# Nanobody mutations against a Microvirga four-helix bundle protein

The target is a four-helix bundle protein from Microvirga.

Target sequence: MSSETIIRQEIRDSLGFVRSMIDHYSGLYSGENLTRDVLRFCDEMTTCEEPNYRLREARRIVEERCRQLAQATDRFAQRDPASIAALRAQAVAAIDMFQDAAFEWRKSRRAIPSSGHLLRRKSL

Starting nanobody, numbered sequentially along the chain: QVQLVESGGALVQPGGSLRLSCAASGFTDDIWYWRWYRQAPGKEREWVAGMMTSSGFTSYEDSVKGRFTISRDDARNTVYLQMNSLKPEDTAVYYCNVGAGRSYWGQGTQVTVSS

Structure prediction before any mutation:
């Protein structure tokens, strides 16, 4: 199995579980736990290297959508079912965007030659 | 050294049951998730079930929901997959996967469901 195929499989595997966490989130545990756990999965896929702007922005959107979903399902501030369904779909869509960004980021990191190529660093 | 050891795979009849085990040892980081995956011959590996250690949240792939149950024994640092109402399409190598600072995989255990 090629290195690219292995990377794609890892990302797909992780996102299946993450998507299921979002789809079945009912407010049974703290919304901070949902957001924190989702972001830990996202961070695992980047291997703690220097993320580009696209990947950092995708992560920020995932965080925001998960927080919005968690707030809407809070047992003390429960929103209507249609609003919760929309927020759930938005969180899943953010995960899909993150998947694309993470795969391209990982692919570009492996594709960079050691031939003296000048790279511009972004702040962490 | 870090080890994940799956066990419990066997040959069973359709409608039968099995319990898979995944015993973790040698981990210095806390395990924060446990997952089961499976790979049938000629197919891509697919996620089956997962559990978050701290919250206890569990989830399942649609085709196994209601038939498979993931559970944990913290004292033995072991996760189980109880598989009921087994079907021929459940035939696969089942892999344990854990997160503890990074992602780790076991060697797999073979489950075969055939008449």
């Amino acid at each position: 199995m090629s290195s690219e195929t292995i990377i794609r499989q890892e990302i797909r595997d992780s996102l299946g579980f993450v998507r299921s966490m979002i789809d079945h989130y009912s407010g049974l545990y703290s919304g901070e736990n949902l957001t924190r756990d989702v972001l830990r999965f996202c961070d695992e896929m980047t291997t703690c290297e220097e993320p580009n702007y696209r990947l950092r922005e995708a992560r920020r959107i995932v965080e925001e959508r998960c927080r919005q979903l968690a707030q809407a399902t809070d047992r003390f501030a429960q929103r209507d079912p249609a609003s919760i369904a929309a927020l759930r779909a938005q969180a899943v869509a953010a995960i899909d965007m993150f998947q694309d960004a993470a795969f391209e980021w990982r692919k570009s990191r492996r594709a960079i030659p050691s031939s003296g190529h000048l790279l511009r660093r972004k702040s962490l | 050294q870090v080890q994940l050891v799956e066990s419990g795979g066997a040959l069973v009849q359709p409608g039968g049951s099995l319990r898979l085990s995944c015993a973790a040892s040698g981990f210095t980081d806390d395990i924060w998730y446990w997952r089961w995956y499976r790979q049938a011959p000629g197919k891509e590996r697919e996620w089956v079930a997962g559990m978050m250690t701290s919250s206890g949240f569990t989830s399942y792939e649609d085709s196994v929901k209601g038939r498979f149950t993931i559970s944990r024994d913290d004292a033995r640092n072991t996760v189980y997959l109880q598989m009921n109402s087994l079907k021929p399409e459940d035939t696969a190598v089942y892999y344990c996967n854990v997160g503890a600072g990074r992602s780790y995989w076991g060697q797999g255990t073979q489950v075969t469901v055939s008449s």

All structures and binding changes here are computational predictions, not experimental observations.

## Tyr33Thr

Tyr33Thr is expected to enhance affinity, and this variant becomes the reference. The starting nanobody has no reliable placement on the target, whereas the variant docks with Thr33, in CDR1, against the target's Phe41. A short side chain may let the loop approach a helical face that tyrosine's bulky ring holds at a distance.

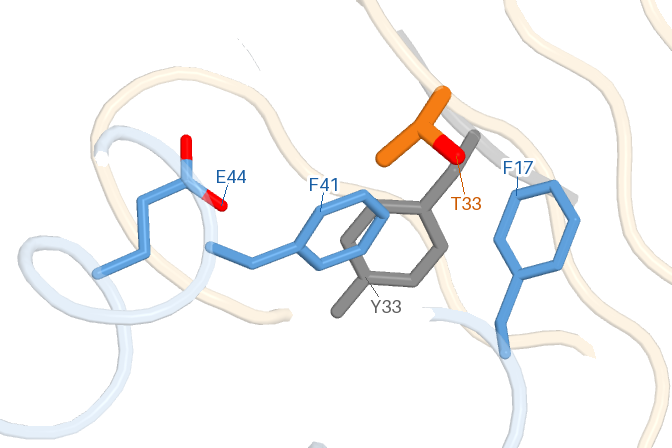
Tyr33Thr near target Phe17, Phe41 and Glu44, with the old side chain gray, the new one orange and target residues blue. Only one of the repeated predictions is pictured each time, with dashes for its possible hydrogen bonds; only those that persist from model to model count as bonds in the text.

## Gly99Arg

With Gly99Arg, predicted affinity decreases sharply. Gly99, in CDR3, only grazes the target's Glu44. Arginine could pair with that acid, yet the variant has no convincing bound structure, perhaps because the loop in its present form cannot accommodate a long side chain.

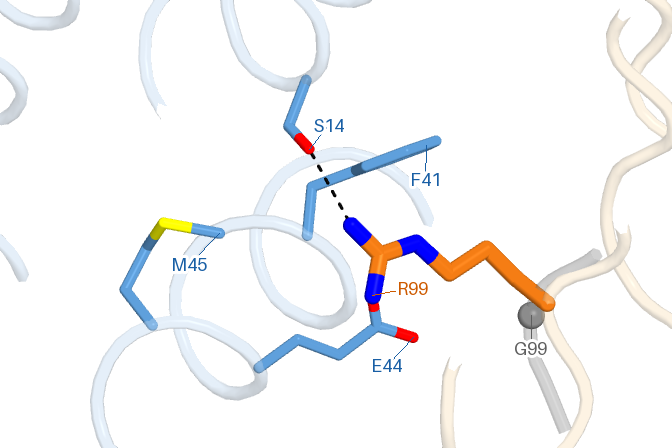
Gly99Arg with target Ser14, Phe41, Glu44 and Met45.

## Ser59Lys

Ser59Lys is predicted to be very harmful. Ser59, in CDR2, rests on the target's Phe17 and hydrogen-bonds to its Ser20. Lysine is probably too long to reproduce this close polar contact, and the docking becomes uncertain.

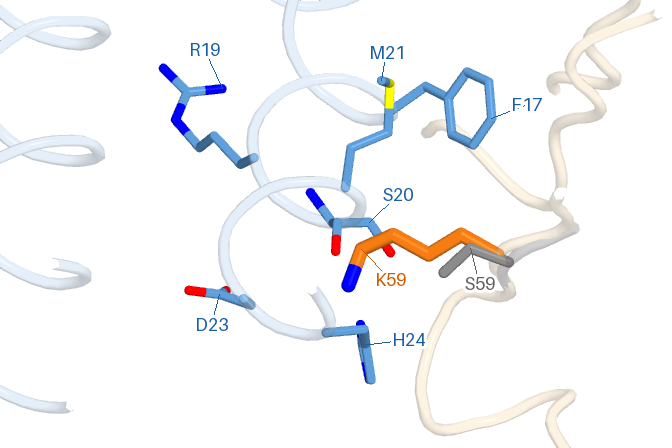
Ser59Lys laid onto the reference pose, near target Phe17, Ser20 and His24.

## Trp32Tyr + Met52Phe + Gly101Arg

Trp32Tyr + Met52Phe + Gly101Arg leaves predicted affinity about the same, so the reference stays. In CDR1, Tyr32 keeps tryptophan's packing on target Arg40, Phe41 and Glu44 and its hydrogen bond to Glu44, trading the Asp37 contact for a hydrogen bond to the Phe41 backbone. In CDR2, Phe52 retains methionine's contacts with target Phe17, Met21 and Asp37 but loses Phe41. In CDR3, Arg101 merely brushes target Glu44, to which the glycine backbone is hydrogen-bonded in the reference.

Elsewhere, the nanobody's Arg35 gains a salt bridge to target Glu44, and Ser54 and Ser103 gain hydrogen bonds, while Thr33, Tyr37 and Trp47 lose contacts. The gains and losses appear to cancel.

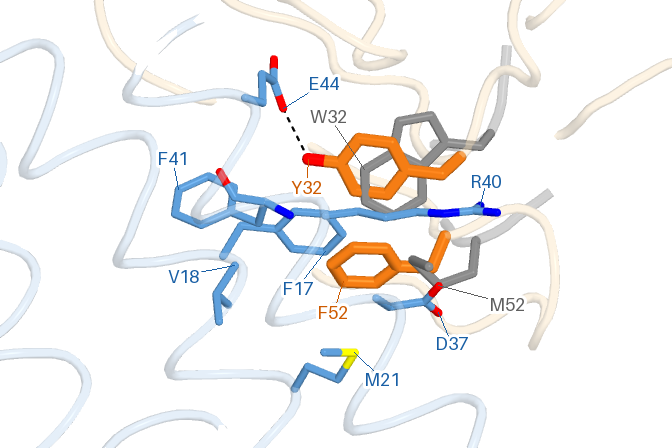
Trp32Tyr and Met52Phe with target Phe17, Met21, Asp37, Arg40, Phe41 and Glu44.

## Phe57Ile

The modelled interaction gets weaker with Phe57Ile. Phe57, in CDR2, lies against the target's helical Phe17 and Met21 and its loop residue Tyr29. Isoleucine is also hydrophobic but gives no dependable pose, suggesting that this patch needs the reach and flat face of a phenyl ring.

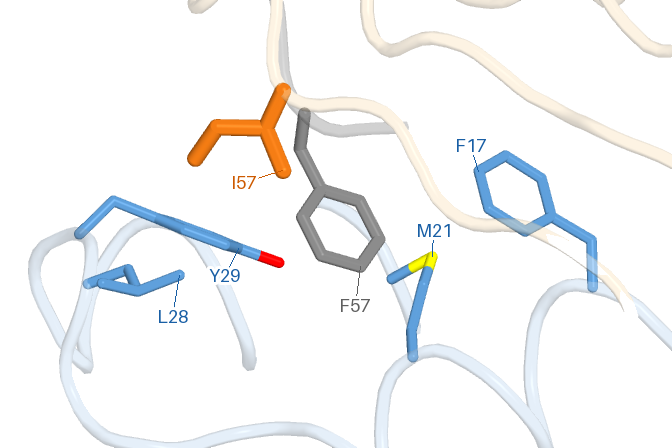
Phe57Ile with target Phe17, Met21, Leu28 and Tyr29.

## Trp32Glu + Met52Val + Arg102Asn

Trp32Glu + Met52Val + Arg102Asn is expected to reduce affinity greatly. No clear complex remains. Glu32 puts a negative charge where tryptophan meets the target's acidic Asp37 and Glu44, Val52 shortens a hydrophobic contact, and Asn102 removes a CDR3 positive charge at the fringe of target Glu44. Any of these could contribute.

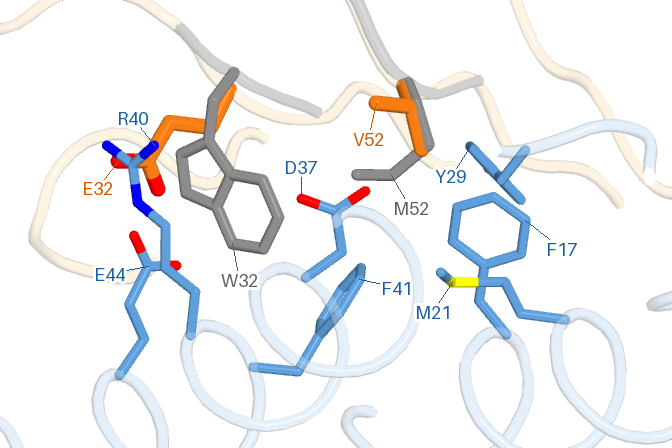
Met52Val and Trp32Glu laid onto the reference pose, near target Phe17, Met21, Asp37, Phe41 and Glu44.

## Arg35Tyr

Predicted affinity falls steeply with Arg35Tyr. Arg35, in CDR1, packs against the target's Phe17 and Phe41, and the variant loses that defined placement. A rigid ring probably fits these aromatics less well than a flexible chain ending in a flat, charged group.

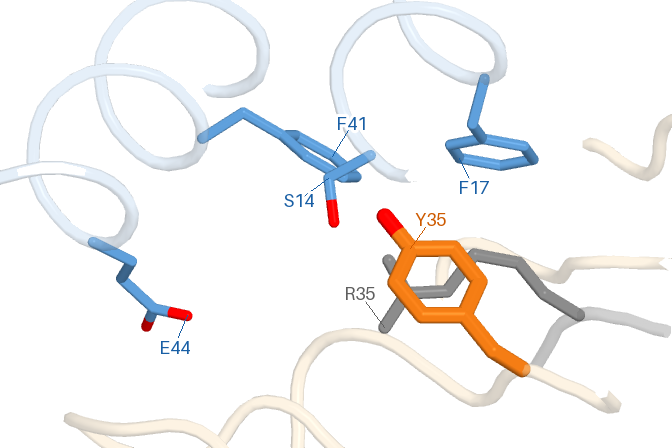
Arg35Tyr with target Ser14, Phe17, Phe41 and Glu44.

## Gly50Arg

Gly50Arg makes the modelled interaction much weaker. Gly50, in CDR2, makes only glancing contact with target Phe17. With arginine the docking is unresolved, plausibly because a large charged group crowds that ring.

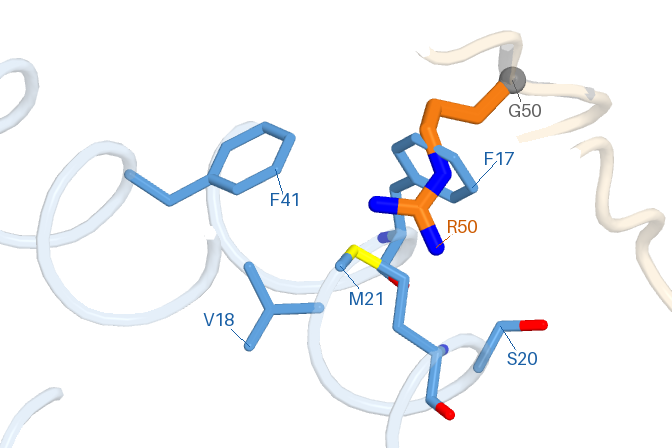
Gly50Arg laid onto the reference pose, near target Phe17, Met21 and Phe41.

## Gly50Ala

Gly50Ala is also predicted to be very harmful. A single added methyl group is enough to unsettle the pose. Glycine may leave necessary room for target Phe17, or allow a backbone shape that other residues resist.

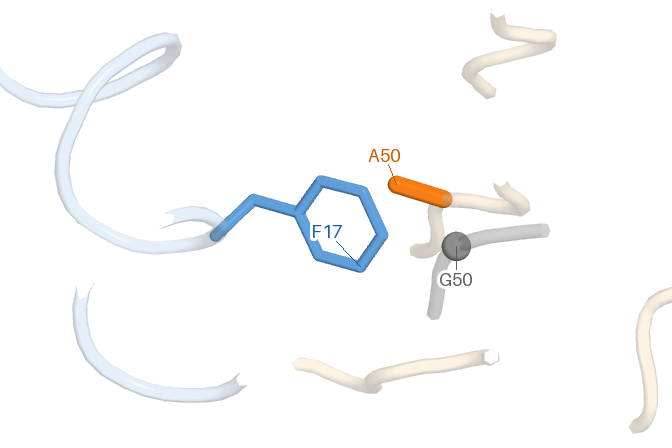
Gly50Ala with target Phe17.

## Trp32Tyr + Met52Phe + Phe57Tyr

For Trp32Tyr + Met52Phe + Phe57Tyr, predicted affinity decreases markedly. The model finds no trustworthy complex. Since the first two mutations are tolerated alongside Gly101Arg, suspicion falls on Tyr57, which adds a hydroxyl near target Phe17, Met21 and Tyr29. Arg101 is also absent here, however, so the cause is not isolated.

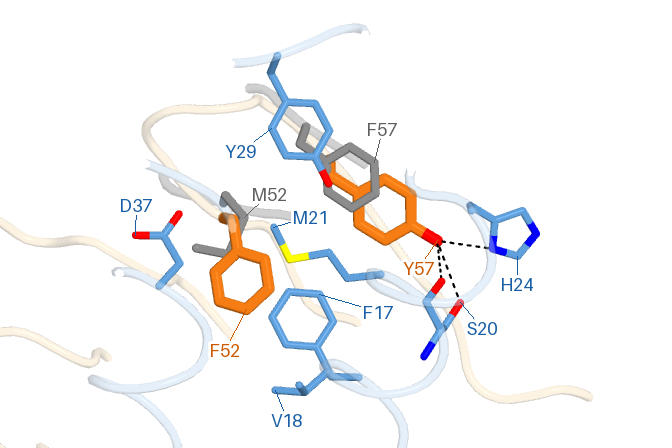
Phe57Tyr and Met52Phe with target Phe17, Met21, His24 and Tyr29.

## Phe57Leu

Phe57Leu is expected to reduce affinity substantially. Like isoleucine, leucine fails to sustain a clear pose against target Phe17, Met21 and Tyr29, reinforcing the inference that shape matters here as well as hydrophobicity.

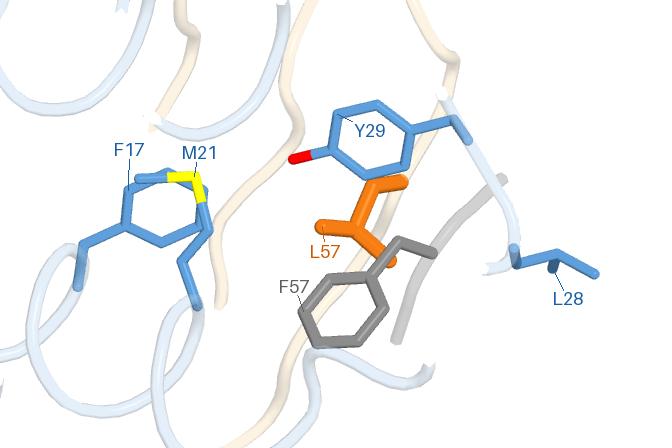
Phe57Leu with target Phe17, Met21, Leu28 and Tyr29.

## Trp32Glu

On its own, Trp32Glu makes the modelled interaction far weaker. It removes the ring that covers target Asp37, Arg40, Phe41 and Glu44, and the pose becomes unreliable. Lost packing and repulsion from the two acids probably outweigh any attraction to Arg40.

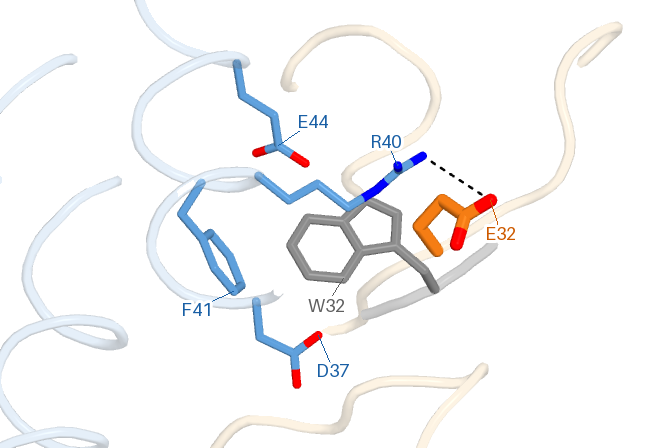
Trp32Glu with target Asp37, Arg40, Phe41 and Glu44.

## Thr33Ile + Met52Phe + Gly101Arg

Thr33Ile + Met52Phe + Gly101Arg is predicted to be strongly harmful. The variant has no settled position. Ile33 replaces the small polar residue on target Phe41 with a larger, apolar one and may crowd it, although Phe52 and Arg101 could also behave differently without Tyr32.

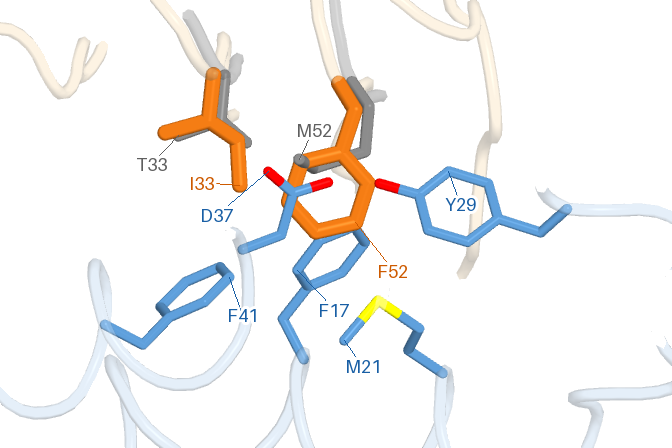
Met52Phe and Thr33Ile with target Phe17, Met21, Asp37 and Phe41.

## Thr33Ile + Met52Phe + Phe57Ile

Predicted affinity drops heavily with Thr33Ile + Met52Phe + Phe57Ile. All three alter side chains on the hydrophobic patch formed by target Phe17, Met21 and Phe41, and no credible docking survives. Phe57Ile is unfavorable alone, but the share of the other two is unknown.

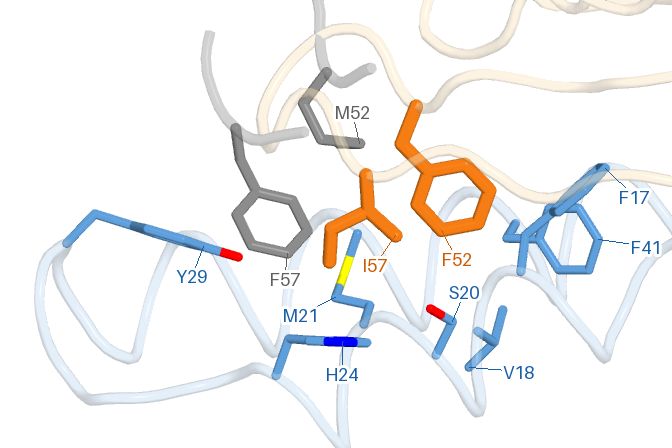
Met52Phe and Phe57Ile with target Phe17, Met21, Tyr29 and Phe41.

## Gly99Lys

Gly99Lys is expected to reduce affinity severely. Like arginine, lysine leaves the pose undetermined despite the nearby target Glu44. Complementary charge is apparently not enough in this version of CDR3.

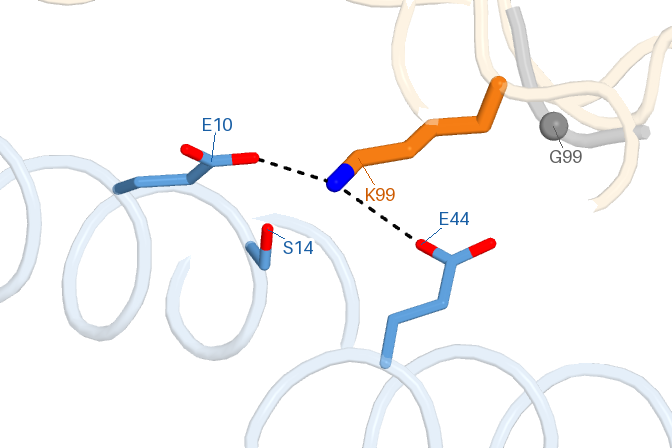
Gly99Lys with target Glu10, Ser14 and Glu44.

## Met52Ile + Gly101Gln + Arg102Ile

With Met52Ile + Gly101Gln + Arg102Ile, predicted affinity increases greatly, and the variant becomes the reference. Ile52 preserves methionine's packing on target Phe17, Met21, Asp37 and Phe41. Neither Gln101 nor Ile102 touches the target consistently, so Gly101's backbone hydrogen bond and Arg102's slight contact, both with target Glu44, disappear. The nanobody's Trp32 also lets go of that glutamate, while Arg35 forms a salt bridge with it.

The contacts do not fully explain so large a gain, since the same bridge appears in the neutral triple variant. Stiffer packing at position 52 or a reshaped CDR3 may help, but no single mutation can be credited.

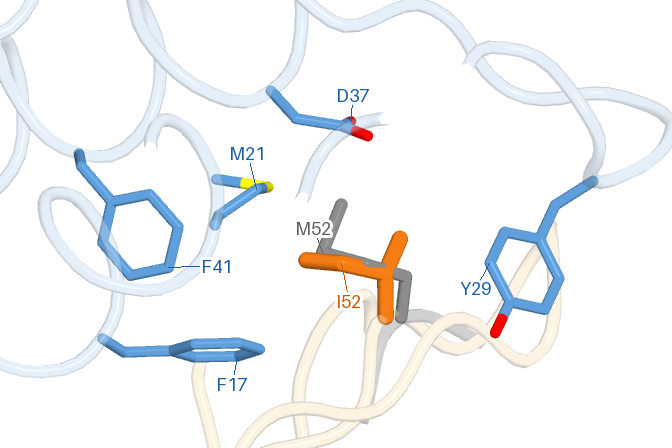
Met52Ile with target Phe17, Met21, Tyr29, Asp37 and Phe41.

## Arg35Lys + Gly50Phe + Phe57Thr

The modelled interaction gets much weaker with Arg35Lys + Gly50Phe + Phe57Thr. Lys35 keeps the charge but lacks the flat group of the arginine that meets target Phe17, Phe41 and Glu44. Phe50 adds bulk beside Phe17, and Thr57 removes the ring from Met21 and Tyr29. The docking is no longer reliable, and all three positions have already proved sensitive.

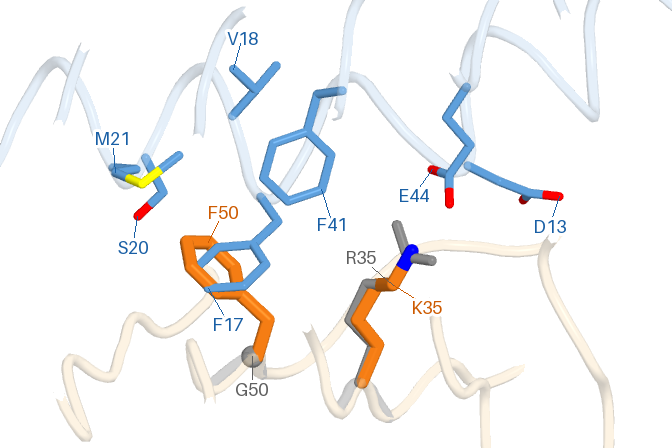
Arg35Lys and Gly50Phe laid onto the reference pose, near target Phe17, Met21, Phe41 and Glu44.

## Gly99Arg

In the current reference, Gly99Arg is predicted to be helpful, and it is carried forward. Gly99 has no persistent target contact, whereas Arg99 packs against target Glu44 and forms a salt bridge with it. The nanobody's Trp32 regains its hydrogen bond to that glutamate and Thr33 meets target Phe17, while Ile52 loses Phe41 and Phe57 loses Phe17.

The same mutation is very unfavorable before Met52Ile + Gly101Gln + Arg102Ile. Those changes may open a route to the glutamate, or removing Arg102 may relieve repulsion within CDR3.

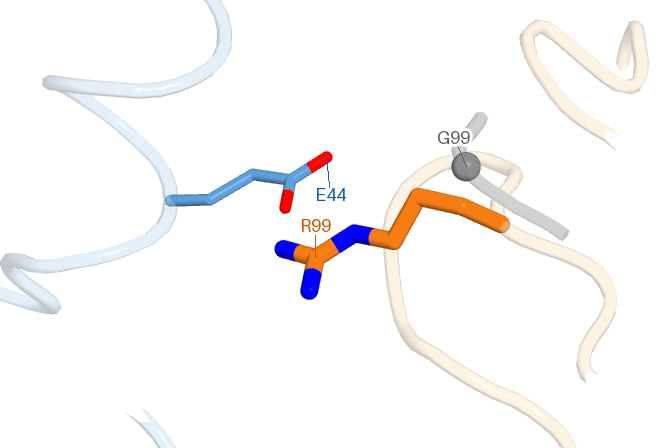
Gly99Arg with target Glu44.

## What the target wants from a binder

The best design carries Tyr33Thr + Met52Ile + Gly99Arg + Gly101Gln + Arg102Ile. It has a well-defined modelled interface and is expected to bind far more strongly than the starting nanobody.

Its sequence: QVQLVESGGALVQPGGSLRLSCAASGFTDDIWTWRWYRQAPGKEREWVAGMITSSGFTSYEDSVKGRFTISRDDARNTVYLQMNSLKPEDTAVYYCNVRAQISYWGQGTQVTVSS

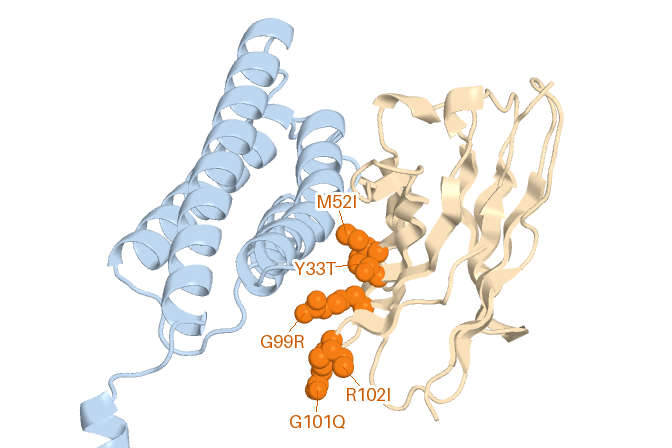
The final complex, with the target pale blue, the nanobody pale orange and the mutated side chains as orange spheres.

The predictions favor close packing over the target's Phe17, Met21 and Phe41. On the nanobody, that means a small threonine at 33, arginine at 35, phenylalanine at 57 and glycine at 50. Position 52 appears to suit a hydrophobic residue, with isoleucine in the best combination, and position 32 an aromatic one that can hydrogen-bond. Target Glu44 is best met by Arg35, Trp32 and Arg99, although Arg99 is favored only in the background containing Ile52, Gln101 and Ile102.

Ser59 supplies a short hydrogen bond to target Ser20. The framework extends the interface, though no variant tests it: Trp47 lies on target Gly16, Phe17 and Ser20, the Tyr60 backbone bonds to Ser20, and Lys65 bonds to His24. Tyr37, Arg45 and Trp105 surround target Asp13, and the nanobody's own Glu44 pairs with target Arg12.

The predictions disfavor an acid at nanobody position 32, tyrosine at 33 or 35, even a small side chain at 50, aliphatic replacements at 57 and lysine at 59. They also suggest that a rejected CDR3 mutation deserves another test once its neighbors change.